# Recognizing a helical face of a pentacotripeptide-repeat region

A surface that mixes hydrocarbon with charge poses a double problem: a binder has to cover the nonpolar side chains while leaving the charged ones either solvated or paired. The target here, the pentacotripeptide-repeat region of a PRORP domain-containing protein from Triticinae, presented such a surface across its helices and adjoining loops.

Target sequence: MSRLQPRSFSSSVPSRANELLSEFHHHLGSGTLWPELARQLFDQMLRQPVPVSVRALNGLFAALARAPPSTACTNAPALVIDLFNRMAQAGRRQVTAPTIYTYSILIECCHRACRPDLGLAFFGRLLQTGITTDVITYSSLLKCLCDMKRTEEALGVLLHRMPNDLPNVISYSVILKSFCDSGRSHLALDLLRMMAEKGSDHSPSVVSYSVVIDGFFKEGEISKACDLFHEMMQQGVVPDVVMYTSIINALCKARAMDKAEVVLRSMVHNGVQLA

Starting minibinder, 94 residues: SKKKEAKKKALKKLLKSLVKAVKDVKKDGDKEEIKRAQRFMKLLLKKLLKLAGINEKYYDKFVKILDKIFDVGIDDDEIKKYAKKLLKLVDKFS

Computed backbone of the complex, before any changes:
Amino acid sequence: MSRLQPRSFSSSVPSRANELLSEFHHHLGSGTLWPELARQLFDQMLRQPVPVSVRALNGLFAALARAPPSTACTNAPALVIDLFNRMAQAGRRQVTAPTIYTYSILIECCHRACRPDLGLAFFGRLLQTGITTDVITYSSLLKCLCDMKRTEEALGVLLHRMPNDLPNVISYSVILKSFCDSGRSHLALDLLRMMAEKGSDHSPSVVSYSVVIDGFFKEGEISKACDLFHEMMQQGVVPDVVMYTSIINALCKARAMDKAEVVLRSMVHNGVQLA
Amino acid sequence: SKKKEAKKKALKKLLKSLVKAVKDVKKDGDKEEIKRAQRFMKLLLKKLLKLAGINEKYYDKFVKILDKIFDVGIDDDEIKKYAKKLLKLVDKFS
């Protein structure tokens, strides 16, 4: 007869910790989460006999990190860092060990809080814990360095500190974009060609070429942008419709209408797919 | 139907980019350059509509709006209005 029971509502009563978590998310969503309230709610969550899971804490940190600035909280990334430190100080007995995802969120928050020094410190701490580092976490570190305009240092991390097979096209793209944003697209081109020489999993993608081509357009180097677009196709990297349209629009803006027509004819000839 | 929604979203994004390019060309181009750009961007528009699966019988409706965006003396508010009309046509005919 137990198979015919309705749902067991009496065994699914939410814990006090989950009620506090819901209250935290409610204030966050309504823009009423002052830092003091956030700290108070978080401290109460940590004190509960049955604490929230690491998954729930990671969700809370991620949601807070994504929150837009509000009157109540203008610097959510800094608040994430503060709450994590509170969790660490509360002691290991009450909280399970941070995961790679936890550190990834933290390092990204350090990047957005303009505290790359803390990001480096957290990365060092991650290495000491023995947690296997992944490309996502390294990418947050690279972003941190690049936003400080320390692009050469970020390149050094990618080339010399990351395991040889760990960098991917996304890792390189962070560096490529950093060079291009500082008006040094010729250095990004050098790196792009290094990626092509390495081949295999490091081969440049449509995204890689797009970043550098856009950099040349922004710098007024129309001929270099077009040469690189041609090189991309010779390397067997097929442009998508978004890239064709972007290049055509950039050429039209630059009044290079003859070149724009050549690219449009290439787009039609090659049977490009939308989406 | 998720493929149609993805194509619709992609087309709208590309049309917004096209309108921005028109604004940039009109700002700096002389009369002859603007006419060349207008002819070319109508061809590009038709190609984008074809890729999105829009029936050819509706292309003239989109092209007429693009021509209005190229009109001499039209201000940014009017361009924005016509850009919204382009996006509405995507919803209507996709």
């Amino acid at each position: 007869m137990s198979r015919l029971q309705p749902r067991s509502f009496s065994s699914s009563v939410p814990s006090r910790a989950n009620e506090l978590l819901s209250e935290f998310h409610h204030h966050l969503g309504s823009g009423t989460l002052w830092p003091e309230l956030a700290r108070q709610l978080f401290d109460q969550m940590l004190r509960q006999p049955v604490p929230v899971s690491v998954r729930a804490l990671n969700g809370l940190f991620a949601a807070l990190a994504r929150a837009p600035p509000s009157t109540a909280c203008t610097n959510a990334p800094a608040l994430v860092i503060d709450l994590f430190n509170r969790m660490a100080q509360a002691g290991r007995r009450q909280v399970t060990a941070p995961t790679i995802y936890t550190y990834s969120i933290l390092i990204e928050c350090c990047h957005r809080a303009c505290r790359p020094d803390l990001g480096l410190a957290f990365f060092g701490r991650l290495l000491q814990t023995g947690i296997t580092t992944d490309v996502i976490t390294y990418s947050s570190l690279l972003k941190c360095l690049c936003d400080m305009k320390r692009t050469e240092e970020a390149l050094g991390v990618l080339l010399h500190r990351m395991p040889n097979d760990l960098p991917n096209v996304i890792s390189y793209s962070v560096i490529l974009k950093s060079f291009c944003d500082s008006g040094r697209s010729h250095l990004a081109l050098d790196l792009l060609r290094m990626m092509a020489e390495k081949g295999s999993d490091h081969s440049p993608s449509v995204v890689s070429y797009s970043v550098v081509i856009d950099g040349f357009f922004k710098e007024g180097e129309i001929s270099k942008a077009c040469d690189l677009f041609h090189e991309m196709m010779q390397q067997g990297v097929v442009p998508d419709v978004v890239m064709y349209t972007s290049i055509i629009n950039a050429l039209c803006k630059a009044r290079a209408m003859d070149k724009a027509e050549v690219v449009l004819r290439s787009m039609v000839h090659n049977g490009v797919q939308l989406a | 139907s998720k493929k149609k929604e993805a194509k619709k979203k992609a087309l709208k994004k590309l049309l917004k980019s096209l309108v921005k390019a028109v604004k940039d060309v009109k700002k700096d181009g002389d009369k002859e350059e603007i006419k060349r750009a207008q002819r070319f961007m109508k061809l590009l528009l038709k190609k984008l509509l074809k890729l999105a699966g829009i029936n050819e019988k509706y292309y003239d409706k989109f092209v007429k709006i693009l021509d209005k965006i190229f009109d001499v003396g039209i201000d940014d508010d009017e361009i924005k209005k016509y850009a919204k009309k382009l996006l509405k046509l995507v919803d209507k005919f996709s």

The binder laid two helices against a site running from the target's nonpolar Val241 and Leu274 to its charged Lys253, Arg255 and Asp258. Each trial made one edit to the working design, the best sequence up to that point. All structures and outcomes were computed, and none was confirmed by experiment.

## Trial 1: Asp24→Arg

Arginine replaced Asp24 of binder helix 1, which lay against target Lys253 and formed a salt bridge with it. The edit was predicted to impair binding and was dropped. No reliable bound arrangement emerged, plausibly because an attractive charge pair had become a repulsive one.

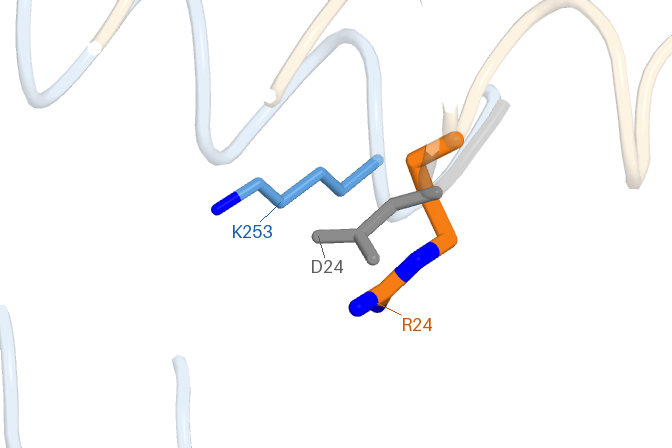
Asp24→Arg beside target Lys253, with the old side chain in gray, the new one in orange and the target in blue. Here and below, any dashes link polar atoms that lie close in one sampled model; the text counts only contacts that most of the models share.

## Trial 2: Leu51→Phe

Leu51 of binder helix 2, resting on the target's loop residue Leu274, became phenylalanine. This variant scored below the working design. Its placement on the target was uncertain, so crowding by the larger, rigid ring was only a possible explanation.

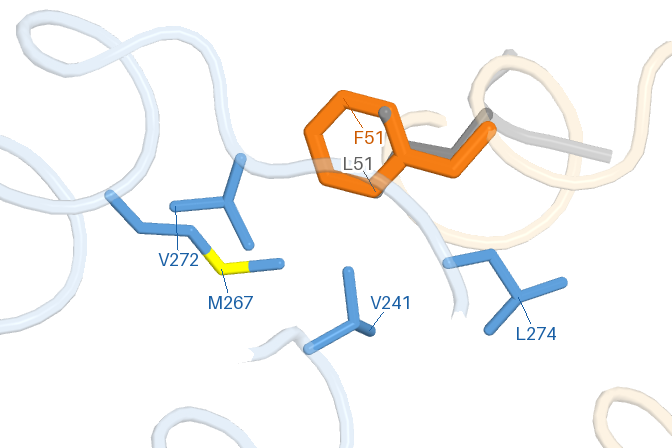
Leu51→Phe with target Val241, Met267, Val272 and Leu274.

## Trial 3: Leu51→Ile

The same leucine, still against target Leu274, was exchanged for its isomer isoleucine. The edit was predicted to be harmless, but it offered no advantage and was not kept. Ile51 touched target Gln273 as well as Leu274, while binder Val25 and Ala37 lost their respective contacts with target Cys252 and Met257. An aliphatic side chain of equal volume apparently served about as well.

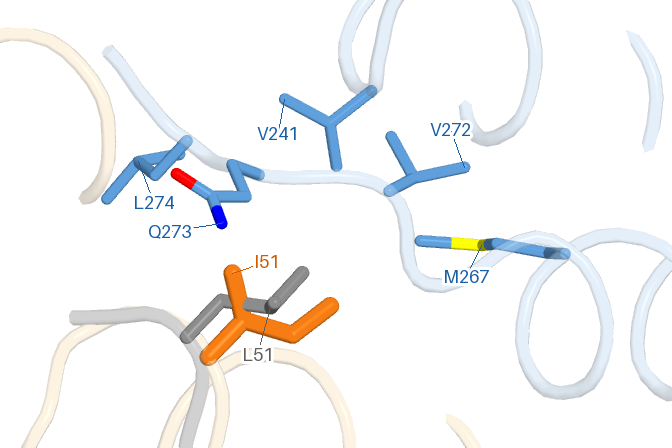
Leu51→Ile among target Val241, Met267, Val272, Gln273 and Leu274.

## Trial 4: Leu48→Asn

Asparagine took the place of Leu48 in binder helix 2, which only grazed target Val241, Thr245 and Met267. The change was predicted to destabilize the complex severely, and leucine stayed. The binder could no longer be placed with confidence. Leu48 may have supported the binder's own hydrophobic core, where a polar amide with a low preference for helices would fit poorly.

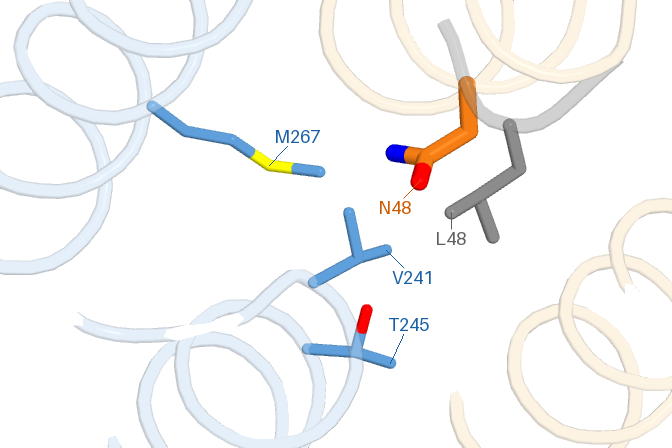
Leu48→Asn near target Val241, Thr245 and Met267.

## Trial 5: Lys7→Arg

Lys7 of binder helix 1, which leaned on target Leu274, became arginine. The result scored about level with the working design, and lysine was retained. Arg7 made the same contact, suggesting that the hydrocarbon stem common to both residues mattered more than the type of charged tip.

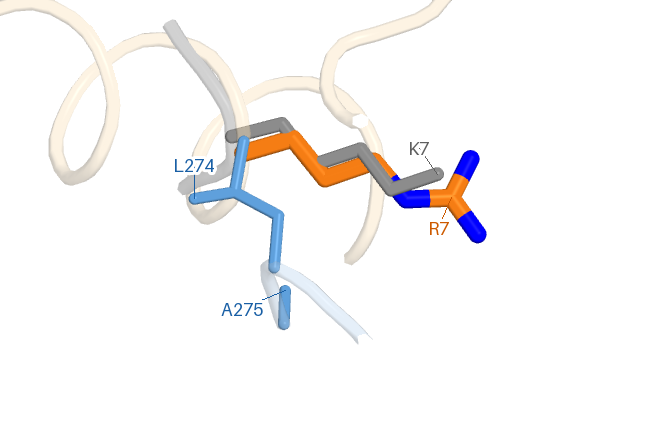
Lys7→Arg beside target Leu274 and Ala275.

## Trial 6: Ala10→Ile

One helical turn along, binder Ala10 also touched target Leu274, and it was enlarged to isoleucine. This edit was predicted to improve binding and entered the working design. Ile10 kept the same partner, while binder Ala37 eased away from target Met257. The larger side chain probably covered the leucine's nonpolar surface more fully than a methyl group could.

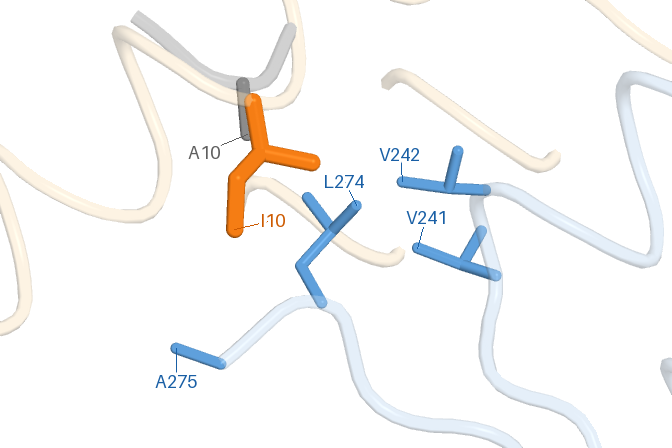
Ala10→Ile with target Val241, Val242, Leu274 and Ala275.

## Trial 7: Leu51→Val

With Ile10 in place, binder Leu51, in contact with target Leu274, was shortened to valine. The edit was predicted to be harmful and was discarded. Val51 touched target Gln273 and Leu274, and binder Lys47 gained a contact with target Met267. These contacts did not explain the decline, although valine may have filled the space less completely than leucine or isoleucine.

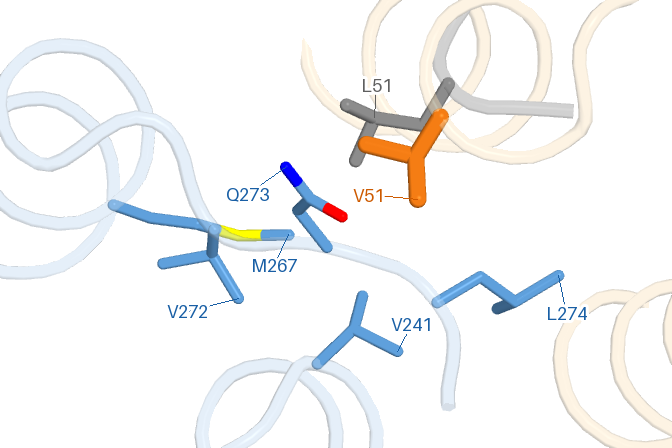
Leu51→Val among target Val241, Met267, Val272, Gln273 and Leu274.

## Trial 8: Ile10→Tyr

Tyrosine replaced the binder's Ile10, which sat against target Leu274. The variant scored below the working design, so isoleucine remained. Tyr10 reached target Leu274 and Ala275, but binder Leu51 lost its contact with Leu274. The position seemed to favor moderate nonpolar bulk, with a phenol ring perhaps large enough to disturb neighboring packing.

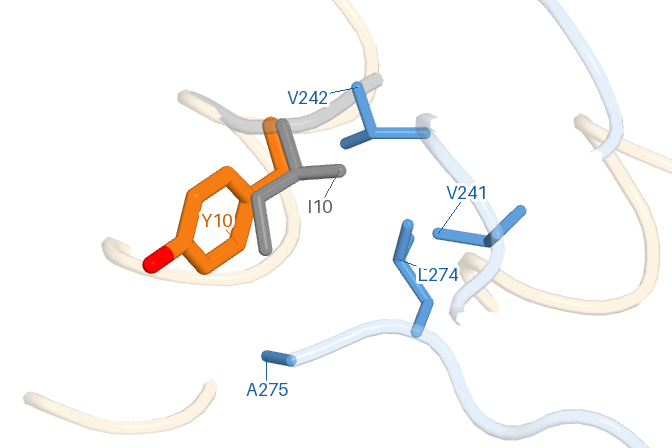
Ile10→Tyr with target Val241, Val242, Leu274 and Ala275.

## Trial 9: Leu48→Phe

Binder Leu48, now just brushing target Val241 and Thr245, became phenylalanine. The substitution was predicted to impair binding and was not adopted. Phe48 settled against target Thr245, and binder Ser17 gained a backbone hydrogen bond to target Asn249, gains that left the outcome unexplained. Together with the asparagine result, this suggested that position 48 needed leucine's shape as well as its hydrophobicity.

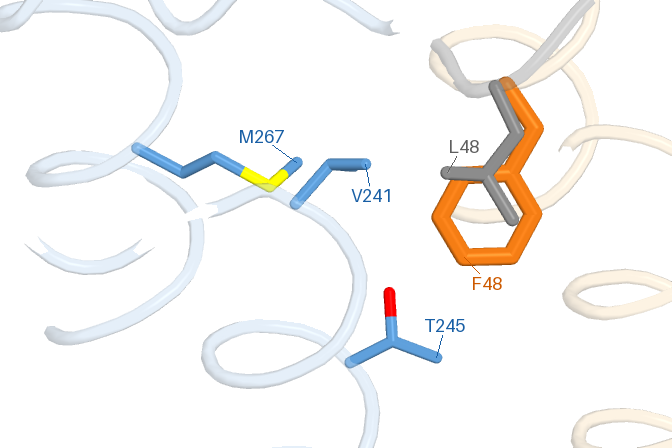
Leu48→Phe near target Val241, Thr245 and Met267.

## Trial 10: Ala37→Arg

Arginine was introduced at Ala37 of binder helix 2, which made only marginal contact with target Met257. The variant scored far below the working design. Arg37 brought its positive charge close to target Arg255, which lost its salt bridge and packing with binder Glu33 and its backbone hydrogen bond with binder Asp28. Repulsion had probably broken up this polar network.

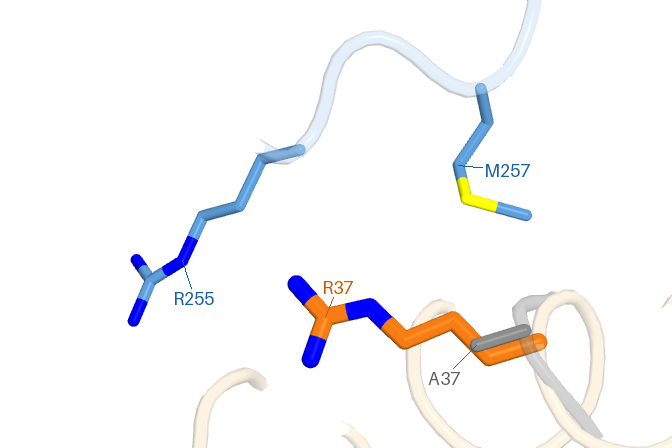
Ala37→Arg beside target Arg255 and Met257.

## Trial 11: Leu14→Gly

Leu14 of binder helix 1, nestled against target Val241, Val242 and Thr245, was reduced to glycine. The edit was predicted to be very harmful and was rejected. Only a faint contact with Thr245 survived. Removing the side chain likely uncovered a largely nonpolar patch, and glycine's flexibility may also have weakened the helix.

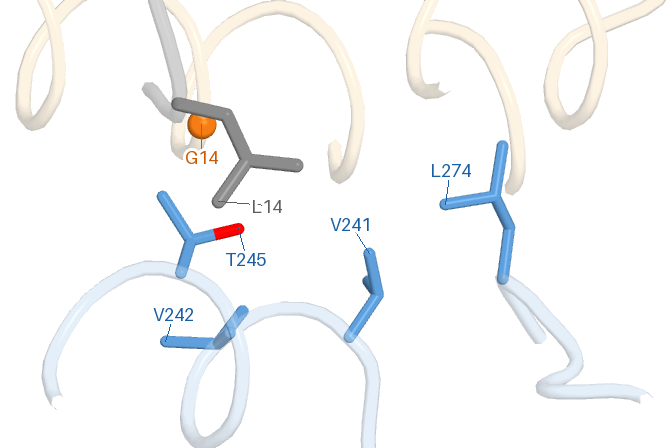
Leu14→Gly with target Val241, Val242, Thr245 and Leu274.

## Trial 12: Leu18→Met

Methionine replaced Leu18 of binder helix 1, which scarcely reached target Asn249. The variant scored above the working design and succeeded it. Met18 touched Asn249 just as lightly, so the contacts gave no explanation. Its more flexible side chain may have fitted better within the binder itself.

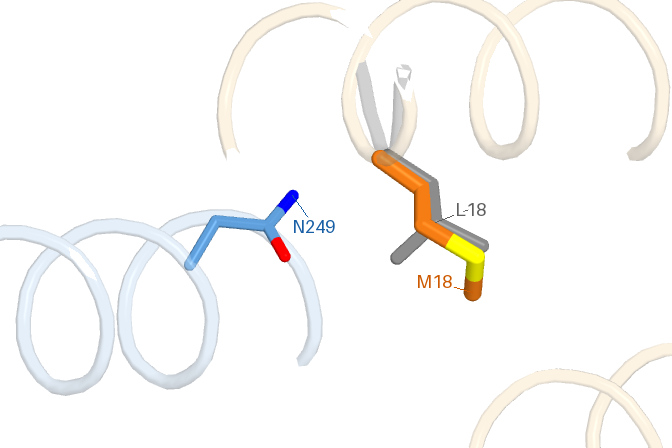
Leu18→Met near target Asn249.

## Trial 13: Leu51→Val

Binder Leu51, still resting on target Leu274, was changed to valine in a design now carrying both Ile10 and Met18. Here the edit was predicted to destabilize the complex greatly, and leucine was kept. Val51 again touched target Gln273 and Leu274. Lost volume remained a plausible cause, but the contacts did not show why the penalty was larger alongside Met18.

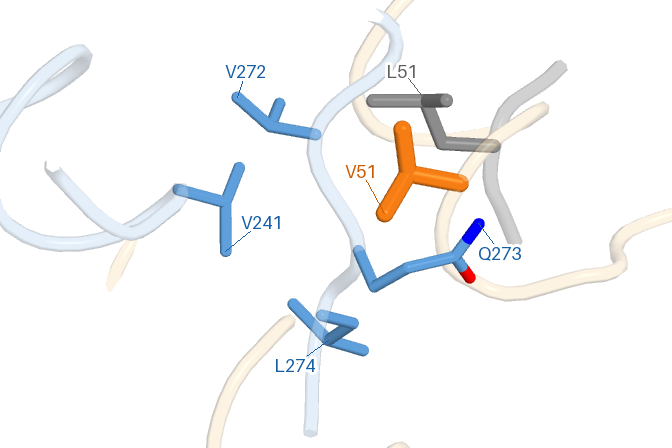
Leu51→Val among target Val241, Val272, Gln273 and Leu274.

## Trial 14: Phe40→Ile

Phe40 of binder helix 2, which spanned target Ile248, Cys252, Met257, Ala260, Glu261 and Leu264, became isoleucine. The edit was predicted to stabilize the complex and was carried forward.

Ile40 gave up Ile248 and Leu264 but held the other partners. Binder Leu43 and Leu44 now met target Leu264, and binder Ala37 met target Cys252. Meanwhile, binder Asp28 lost its backbone hydrogen bond to target Arg255, and binder Leu51 left target Leu274. The smaller side chain may have let helix 2 settle closer, spreading the packing among its neighbors.

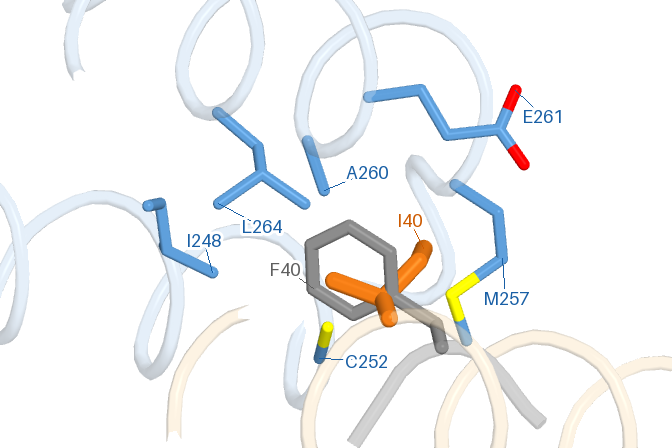
Phe40→Ile with target Ile248, Cys252, Met257, Ala260, Glu261 and Leu264.

## Ala10→Ile, Leu18→Met and Phe40→Ile together

The best design combined these three edits. It scored far above the starting design, and its interface was predicted with confidence.

Final sequence: SKKKEAKKKILKKLLKSMVKAVKDVKKDGDKEEIKRAQRIMKLLLKKLLKLAGINEKYYDKFVKILDKIFDVGIDDDEIKKYAKKLLKLVDKFS

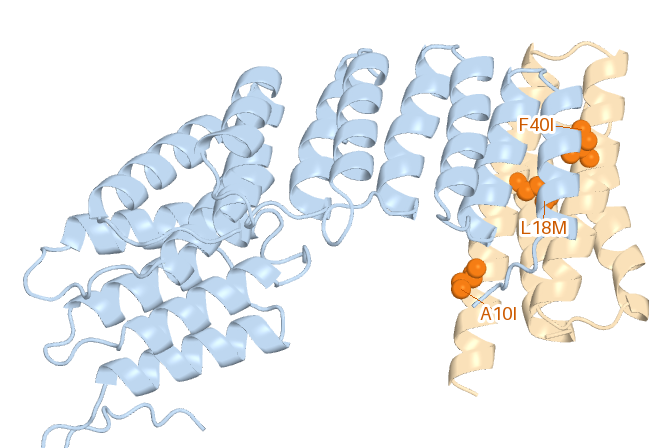
The whole final complex, with the target in pale blue, the binder in pale orange and the side chains of Ile10, Met18 and Ile40 as orange spheres.

## What the predictions favored

The predictions favored medium-sized aliphatic side chains over the target's nonpolar surface. On binder helix 1, Ile10 covered target Leu274 and Ala275, while Leu14 covered target Val241, Val242 and Thr245. On helix 2, Ile40, Leu43 and Leu44 shared the patch around target Ile248, Cys252, Met257 and Leu264. Binder position 51, which ended against target Val272, did best with leucine or isoleucine. Leucine at 48 and methionine at 18 were preferred despite little direct contact.

The polar part of the site favored complementary partners: binder Ser17 hydrogen-bonded to target Asn249, and binder Asp24, Glu33 and Arg36 paired respectively with target Lys253, Arg255 and the acids Asp258 and Glu261. Of these binder residues, only Asp24 was tested directly.

The predictions argued against positive charge at binder positions 24 and 37, aromatic rings at 10, 40, 48 and 51, a polar amide at 48, and side chains as small as glycine at 14 or valine at 51.